The target was a winged helix-turn-helix domain-containing protein from Pseudomonadota.

Target sequence: RLIFFFIVLVYIEIDTDSYLARVRTAGTEVPITLTLTEFRLLAHMARSPSRVFTRGELLDACMADVSALERTVDSHICRLRKKLEQAGAPGMPEVMRGVGYRLRGVQ

Starting nanobody, numbered sequentially along the chain: QVQLQESGGGLVQPGGSLRLSCAASGTIIRLHPMGWYRQAPGKERELVASINPQGQTIYAESVEGRFTISRDNVKNTLYLQMNSLKPEDTAMYYCRDNRYKSWGQGTQVTVSS

This is the structural model for those sequences.
């Protein structure tokens, strides 16, 4: 099953059957090596890219199989952001200070 | 009609090892993303490990470094090598063809003193 998230000449392909993600630009495809938690965060937010998710919502939806605190969400998001940036998709997920995270506000 | 038959489960002491097998028919495991899932009593079924046609793997954090997914494309069989087993690994383990969304019957793994 594939989830696509498209932002002006850049899109993120998410394969939930294989647990893989990649960033595509014009003529370029960059696979992203994600941990399972990073993949779950990306895939969950990509289903509603403009929705702002609280840390509690992300914890419950993406990290229920681990004992984790809400601030642990921040660490996983930070690592996901760096990996997306290195693959050509900078600036996502977006931080909504005092509220939580979303993948991208405008698509 | 995909058929997946797991075997290799059993009772083992903490720190022990088991190797699970999943014999497949009606599908070619080399061509599909395949996975091992587990379900402990009172918990939701969770991914343990996955392997795709390109040979890329992903593991749950709780098993990283202890479990290894692999396949034998000639025998059309998926494997899960489980080392350093812990009581929290006790669960029913299921093989799945993630493209066809087909499940095996499960094999029980019990880790107890």
């Amino acid at each position: 099953r594939l989830i696509f998230f498209f932002i002006v000449l850049v899109y993120i392909e998410i394969d939930t059957d294989s647990y893989l993600a990649r960033v595509r630009t014009a003529g370029t495809e960059v696979p992203i090596t994600l941990t399972l938690t990073e993949f779950r965060l990306l895939a969950h937010m990509a289903r509603s890219p403009s929705r702002v998710f609280t840390r509690g919502e992300l914890l419950d939806a993406c990290m229920a199989d681990v004992s984790a605190l809400e601030r642990t969400v921040d660490s996983h998001i930070c690592r996901l952001r760096k990996k997306l940036e290195q693959a050509g998709a900078p600036g996502m997920p977006e931080v909504m200070r005092g509220v939580g995270y979303r993948l991208r506000g405008v698509q | 009609q995909v058929q997946l038959q797991e075997s290799g489960g059993g009772l083992v002491q903490p720190g022990g090892s088991l190797r699970l097998s999943c014999a497949a028919s009606g599908t070619i495991i080399r061509l599909h993303p395949m996975g091992w899932y587990r379900q402990a009593p009172g918990k939701e079924r969770e991914l343990v490990a996955s392997i795709n046609p390109q040979g890329q793997t992903i593991y749950a954090e709780s098993v990283e470094g202890r479990f290894t997914i692999s396949r034998d494309n000639v025998k059309n069989t998926l494997y899960l090598q489980m080392n350093s087993l812990k009581p929290e690994d006790t669960a029913m383990y299921y093989c799945r063809d993630n493209r066809y969304k087909s499940w095996g019957q499960g094999t029980q793994v019990t880790v107890s003193s």

All structures and binding effects described here were computed, not measured.

The first trial put arginine in place of the nanobody's Pro33, alanine in place of Ser50 and leucine in place of Ile58. Pro33, in CDR1, lay against the target's Asp17 and Ser18; in CDR2, Ser50 touched target Tyr19, and Ile58 met both Tyr19 and Leu36. The predicted consequence was much worse binding. No reliable pose emerged, so the starting design remained the template for further substitutions.

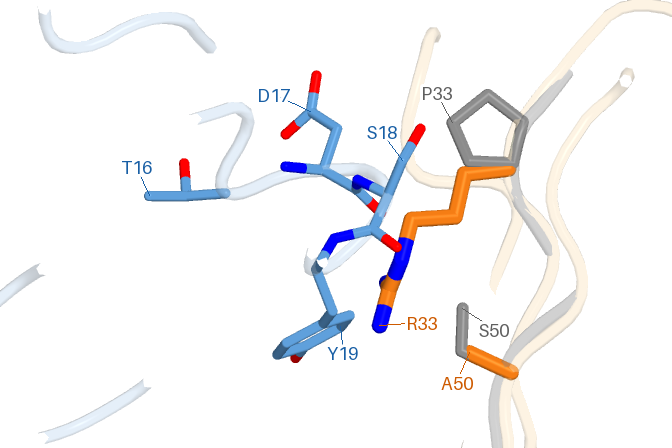
Arginine and alanine (orange) in place of Pro33 and Ser50 (gray), overlaid on the earlier pose near target Asp17, Ser18 and Tyr19 (blue). Dashes in these pictures mark polar contacts in a single prediction; the description keeps to bonds found in a majority of the models.

Next came aspartate in place of Leu31, leucine in place of Pro33 and lysine in place of Arg99. Leu31 had no lasting contact, Pro33 met target Asp17 and Ser18, and Arg99 in CDR3 only grazed Asp17. In simulations, this variant was predicted to bind far less favorably than the template and could not be placed reliably. Losing proline's rigid ring may have loosened CDR1.

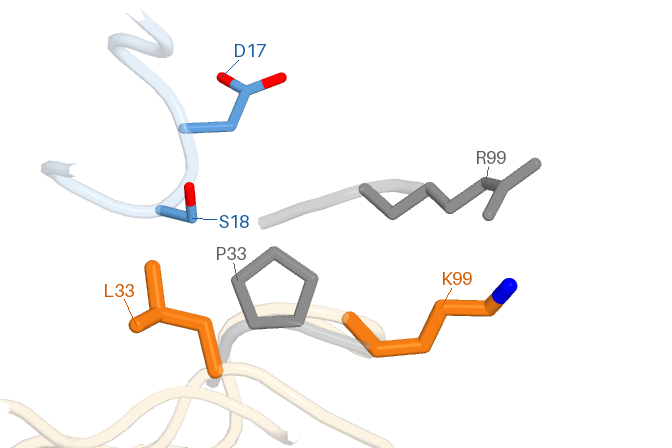
Leucine and lysine in place of Pro33 and Arg99, with target Asp17 and Ser18.

Glutamate in place of Ser50 and threonine in place of Ile58 changed two residues resting on target Tyr19. Set against the template, the variant was predicted to bind much more weakly. Its pose was uncertain; a charge beside the aromatic ring may have been costly.

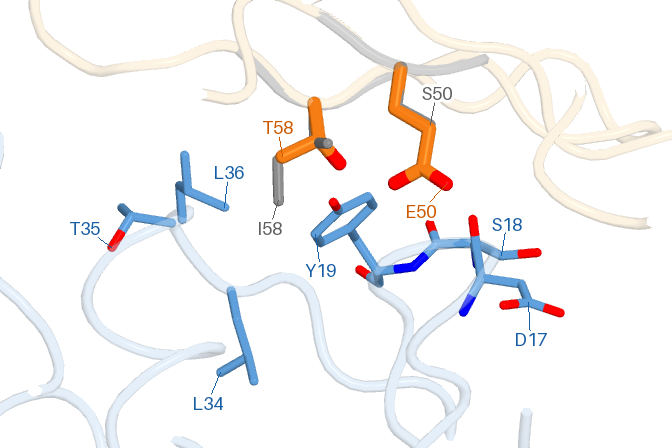
Glutamate and threonine in place of Ser50 and Ile58, overlaid on the earlier pose near target Tyr19 and Leu36.

The fourth trial used threonine in place of Ser50, by target Tyr19, and valine in place of Asn52, which brushed target Ser18 and Leu20. Computed binding worsened sharply, with no convincing docking. Both new side chains branch close to the backbone and may have been hard to accommodate.

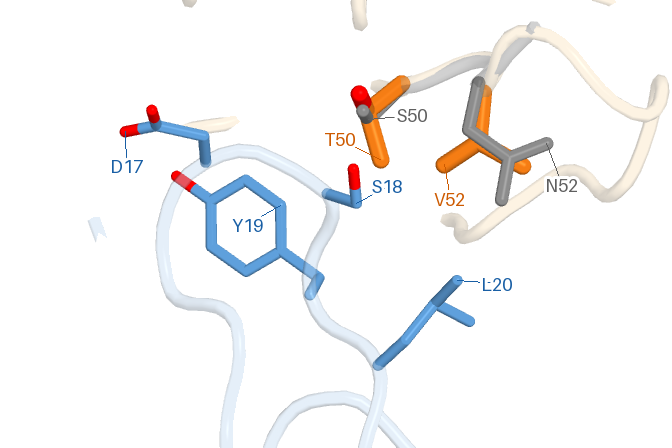
Threonine and valine in place of Ser50 and Asn52, overlaid on the earlier pose near target Ser18, Tyr19 and Leu20.

The fifth combined aspartate in place of Gln56, threonine in place of Ile58 and phenylalanine in place of Asn98. Gln56 had touched target Leu20, Ile58 had touched Tyr19 and Leu36, and Asn98 in CDR3 had hydrogen-bonded to the Asp17 backbone. The modelled variant bound far more favorably and became the template.

The nanobody shifted on the target. Asp56 lay against target Arg22 and hydrogen-bonded to the Ile32 backbone, Thr58 kept the old contacts while adding a bond to the Tyr19 backbone, and Phe98 covered Asp17 and Ser18. The binder's Ser50 left target Tyr19 for Leu20 and a hydrogen bond to the Ser18 backbone. Pro33 traded target Asp17 for Leu20, and framework Tyr37 lost its bond to Tyr19. Short polar side chains probably suited the target's exposed backbone, though no substitution could be credited alone.

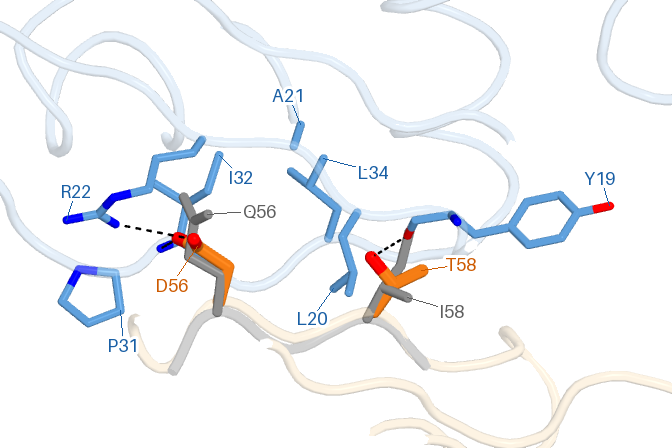
Aspartate and threonine in place of Gln56 and Ile58, with the old binder overlaid on the new pose near target Tyr19, Arg22 and Ile32.

Glutamine in place of Asp56 and isoleucine in place of Thr58 then restored the original residues where the template bonded to the backbone of target Ile32 and Tyr19. This variant was expected to bind much more weakly than the template, and its placement was unreliable. Phe98 was still present, so it evidently could not sustain the gain alone.

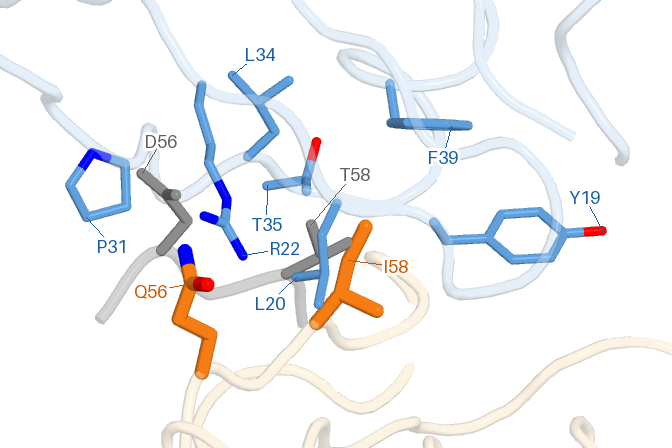
Glutamine and isoleucine in place of Asp56 and Thr58, with target Tyr19, Arg22 and Leu34.

The seventh trial tested glutamine in place of Asp56, serine in place of Thr58 and aspartate in place of Phe98, whose contacts included target Arg22, Tyr19 and Asp17, respectively. Predicted binding fell steeply, without a dependable pose. Aspartate at 98 may have been repelled by target Asp17.

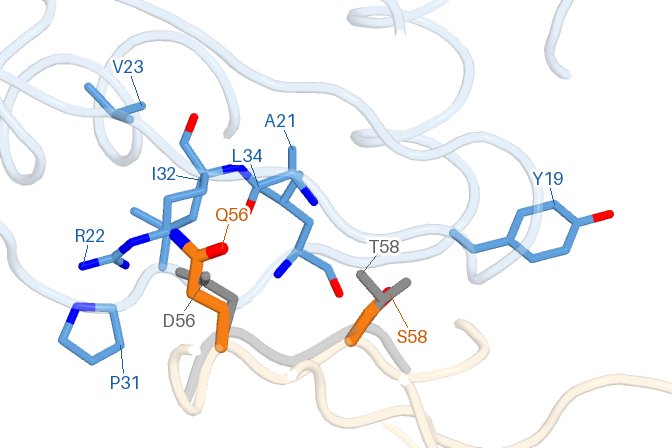
Glutamine and serine in place of Asp56 and Thr58, overlaid on the earlier pose near target Tyr19, Arg22 and Ile32.

Glutamine in place of Gly55 came with valine in place of Thr58. The glycine had scarcely reached target Pro31, while the threonine touched Leu36 and bonded to the Tyr19 backbone. In simulations the variant was predicted to bind more favorably, and it became the template. Gln55 rested on target Pro31, and Val58 gave up the hydrogen bond but met Tyr19, Leu20, Leu34, Thr35 and Leu36; the binder's Pro33 lost touch with target Leu20. Valine has threonine's shape without the hydroxyl, which plausibly suited this largely hydrophobic patch, although Gln55 may have shared the credit.

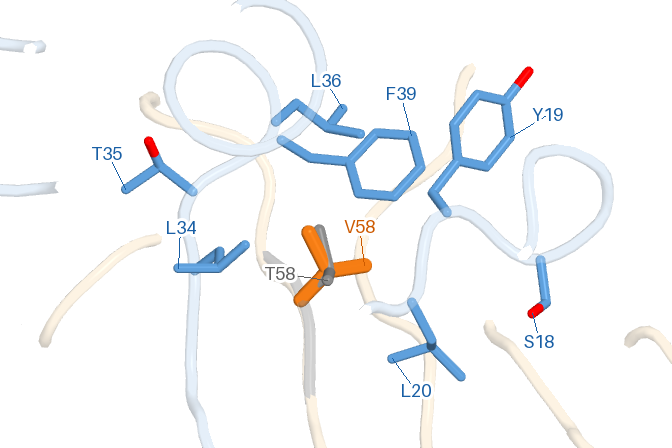
Valine in place of Thr58, among target Tyr19, Leu20, Leu34, Thr35 and Leu36.

The ninth trial put alanine in place of Ser50, which bonded to the target's Ser18 backbone, and methionine in place of Phe98, which covered Asp17 and Ser18. Relative to the template, computed binding was far weaker and the pose unresolved. The missing hydroxyl, the missing ring or both could have been responsible.

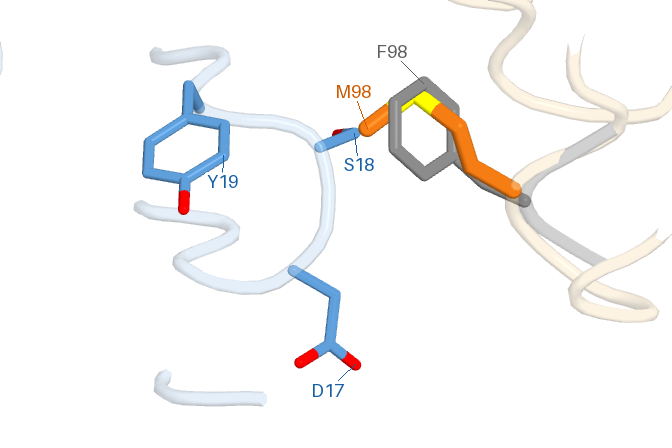
Methionine in place of Phe98, overlaid on the earlier pose near target Asp17, Ser18 and Tyr19.

Valine in place of Pro33 and tryptophan in place of Phe98 altered two residues touching the target's loop at Ser18. The predicted effect was a large loss of binding, with no trustworthy complex. Tryptophan kept an aromatic ring, but its bulk or the loss of proline may have spoiled the fit.

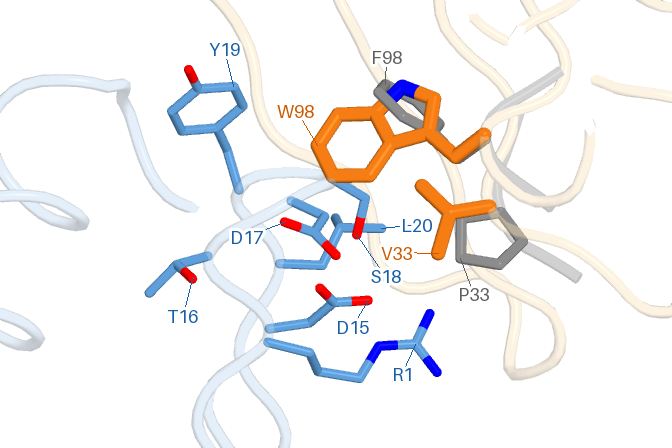
Valine and tryptophan in place of Pro33 and Phe98, overlaid on the earlier pose near target Asp17 and Ser18.

Then came lysine in place of Pro33, isoleucine in place of Ser50 and tryptophan in place of Asn52. The first two had touched target Ser18, and the latter two Leu20. The modelled variant bound far less favorably than the template and found no clear position. All three side chains grew, so crowding seemed likely.

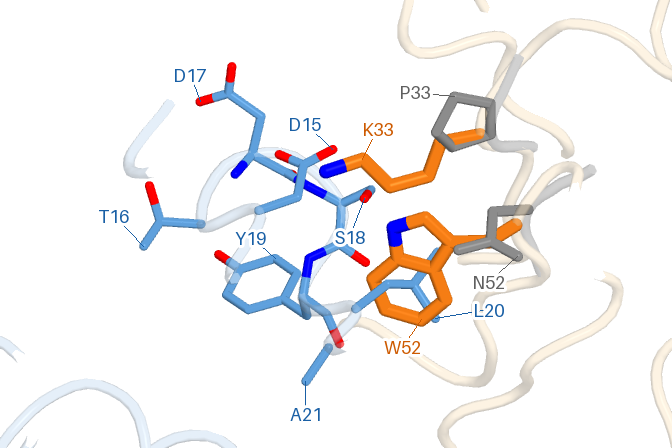
Lysine and tryptophan in place of Pro33 and Asn52, overlaid on the earlier pose near target Ser18 and Leu20.

The twelfth trial paired glycine in place of Ser50, at target Ser18 and Leu20, with leucine in place of Tyr59. The tyrosine lay on target Thr33 and made main-chain hydrogen bonds with Leu34 and Leu36. Compared with the template, this variant was predicted to bind much more weakly. Its pose was doubtful, perhaps because glycine removed a hydrogen bond and added flexibility.

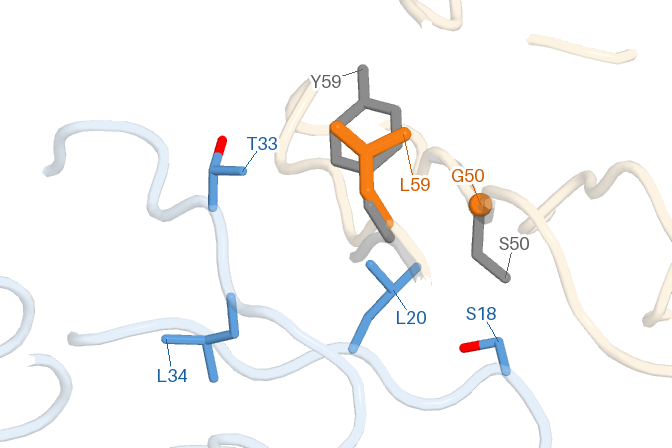
Glycine and leucine in place of Ser50 and Tyr59, overlaid on the earlier pose near target Ser18, Leu20 and Thr33.

Methionine in place of Ile51, which only skimmed target Leu20, accompanied tryptophan in place of Tyr59, beside target Thr33. Predicted binding held about level, and the template was kept. Met51 stayed marginal, while Trp59 lost the Thr33 contact but retained the main-chain bonds to target Leu34 and Leu36. Among other small shifts, Asp56 lost its salt bridge to target Arg22 and gained contact with Ala21. The backbone at 59 probably mattered more than the particular ring.

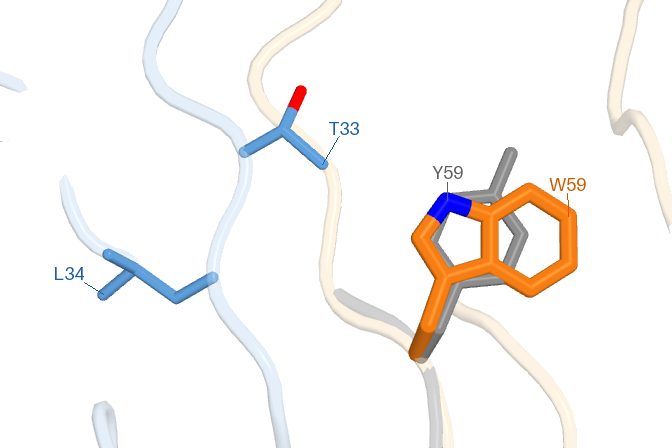
Tryptophan in place of Tyr59, with target Thr33 and Leu34.

The next trial introduced glutamate in place of Gln54, tyrosine in place of Gln55 and aspartate in place of Phe98. Gln54 touched target Arg22 and bonded to it through its own backbone, Gln55 met Pro31, and Phe98 met Asp17 and Ser18. The modelled variant bound far less favorably and could not be docked with confidence. Any attraction between Glu54 and target Arg22 was apparently insufficient, and Asp98 again risked repulsion from Asp17.

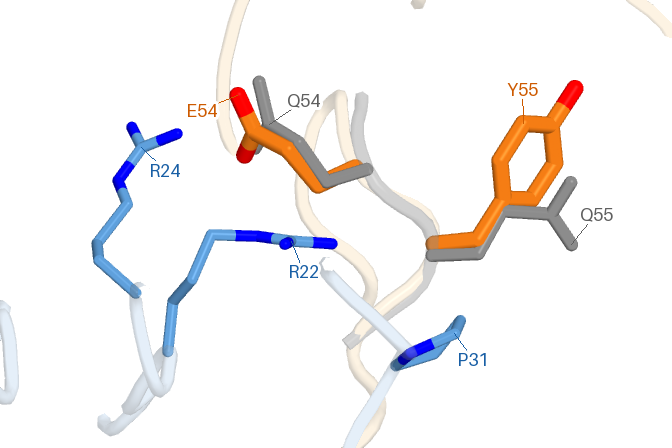
Glutamate and tyrosine in place of Gln54 and Gln55, overlaid on the earlier pose near target Arg22 and Pro31.

Asparagine in place of Ser50, asparagine in place of Asp56 and glycine in place of Phe98 changed the partners of target Ser18, Arg22 and Asp17. Beside the template, the variant was expected to bind far more weakly, and no credible pose appeared. Losing the ring and the charge while enlarging residue 50 left several possible causes.

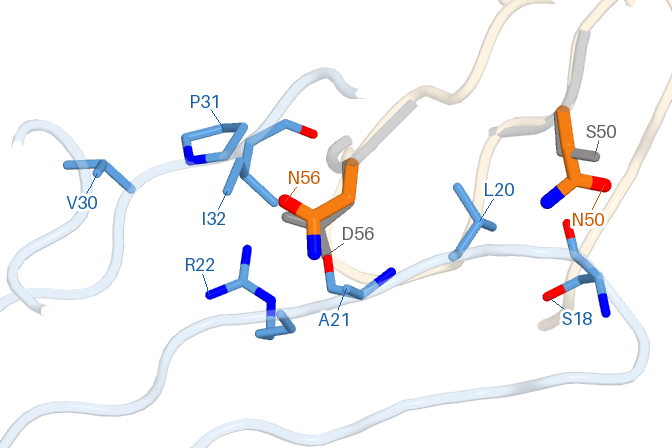
Asparagines in place of Ser50 and Asp56, overlaid on the earlier pose near target Ser18, Arg22 and Ile32.

The sixteenth trial used tyrosine in place of Ser50, next to target Ser18 and Leu20, and phenylalanine in place of Tyr59, next to Thr33. Computed binding deteriorated greatly, leaving the pose undefined. Since tryptophan had been tolerated at 59, the bulky ring at 50 was the likelier cause.

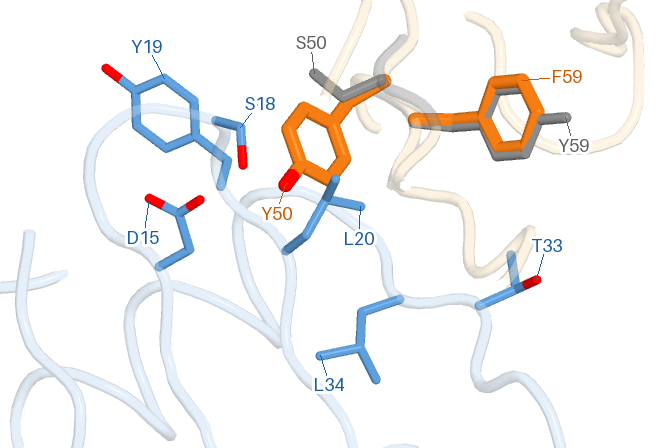
Tyrosine and phenylalanine in place of Ser50 and Tyr59, overlaid on the earlier pose near target Ser18, Leu20 and Thr33.

Methionine in place of Pro33 and threonine in place of Ser50 changed two neighbors of target Ser18. In simulations the variant was predicted to bind far less favorably, with no reliable orientation. Keeping a hydroxyl at 50 was not enough, perhaps because there was little room for the added bulk at either position.

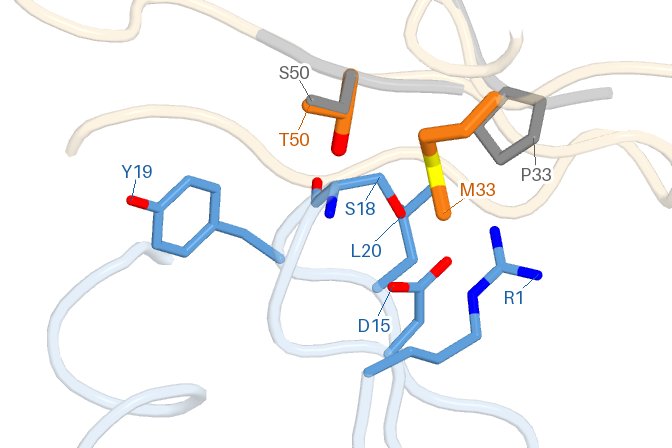
Methionine and threonine in place of Pro33 and Ser50, overlaid on the earlier pose near target Ser18 and Leu20.

Serine in place of Asp56 came with valine in place of Thr57. The aspartate formed a salt bridge with target Arg22 and bonded to the Ile32 backbone; the threonine bonded to Thr33 and paired, main chain to main chain, with Ile32 and Leu34. Variant and template were predicted to bind about equally, so the template stayed. Ser56 bonded to the backbone of target Ala21 and Ile32, and Val57 kept the pairing while resting on Thr33. The binder's Gln54 gained a hydrogen bond to target Arg22, and Val58 lost contact with Leu34 and Thr35. The salt bridge thus seemed dispensable when other hydrogen bonds compensated.

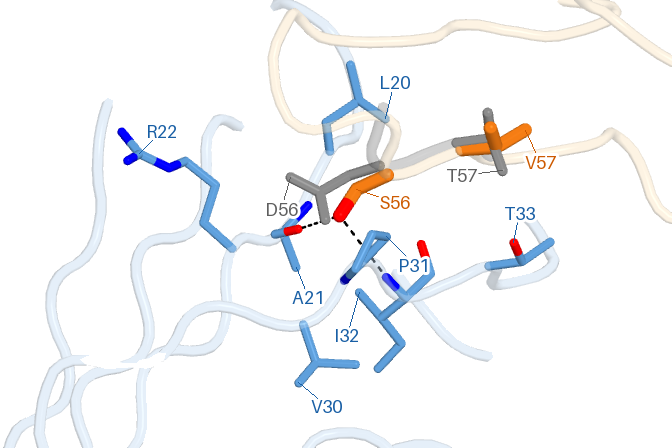
Serine and valine in place of Asp56 and Thr57, with target Ala21, Arg22, Ile32 and Thr33.

Another trial combined aspartate in place of Leu31, glutamate in place of Gln54 and glutamine in place of Asp56. Leu31 had no persistent contact, whereas the other two engaged target Arg22. The predicted result was much worse binding and an uncertain pose. Glutamine may have been too long to bond to the target's Ile32 backbone as aspartate and serine had, though it was never tested alone.

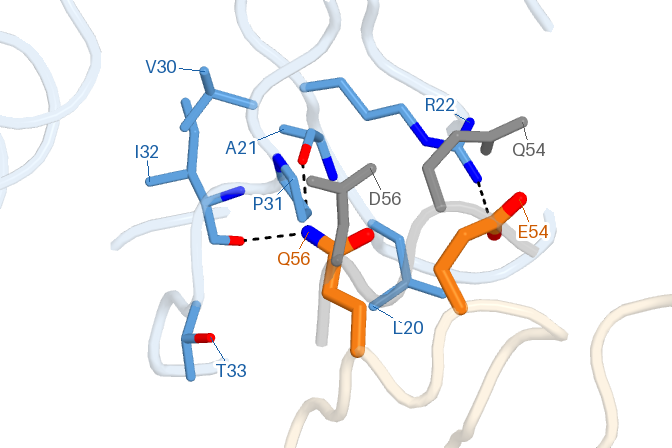
Glutamate and glutamine in place of Gln54 and Asp56, with target Arg22, Pro31 and Ile32.

The best design overall came from the eighth trial and carried Gln55, Asp56, Val58 and Phe98. It was predicted to bind far better than the start, with a confidently modelled interface.

Final sequence: QVQLQESGGGLVQPGGSLRLSCAASGTIIRLHPMGWYRQAPGKERELVASINPQQDTVYAESVEGRFTISRDNVKNTLYLQMNSLKPEDTAMYYCRDFRYKSWGQGTQVTVSS

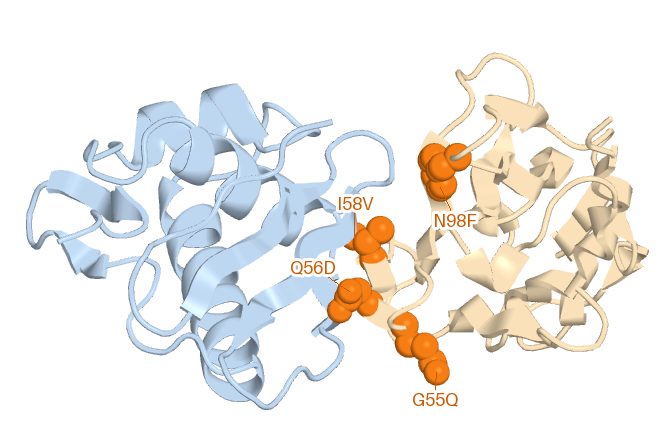
The final complex, with the target pale blue, the binder pale orange and side chains that differ from the start as orange spheres.

The predictions favored an interface carried by CDR2, with the backbone of binder residues 57 and 59 paired along the target from Ile32 to Leu36. Threonine or valine served at 57, and tyrosine or tryptophan at 59. Between them, the best design placed a compact hydrophobic valine at 58, against target Tyr19, Leu20, Leu34 and Leu36. Position 56 favored a short hydrogen-bonding side chain, aspartate or serine, near target Arg22 and Ile32, while glutamines at 54 and 55 met Arg22 and Pro31. The framework added support: Leu47 lay on target Tyr19 and Leu36, Glu61 bonded to Thr35 and Thr37, and Glu64 formed a salt bridge with Lys83.

Around target Asp17, Ser18 and Leu20, the models favored keeping the binder's rigid Pro33, small polar Ser50 and Asn52, and aromatic Phe98. They argued against extra bulk there, loss of the hydroxyl at 50, an acid at 98 and a return to glutamine at 56. Because substitutions always came in groups, these preferences remained inferences about the individual positions.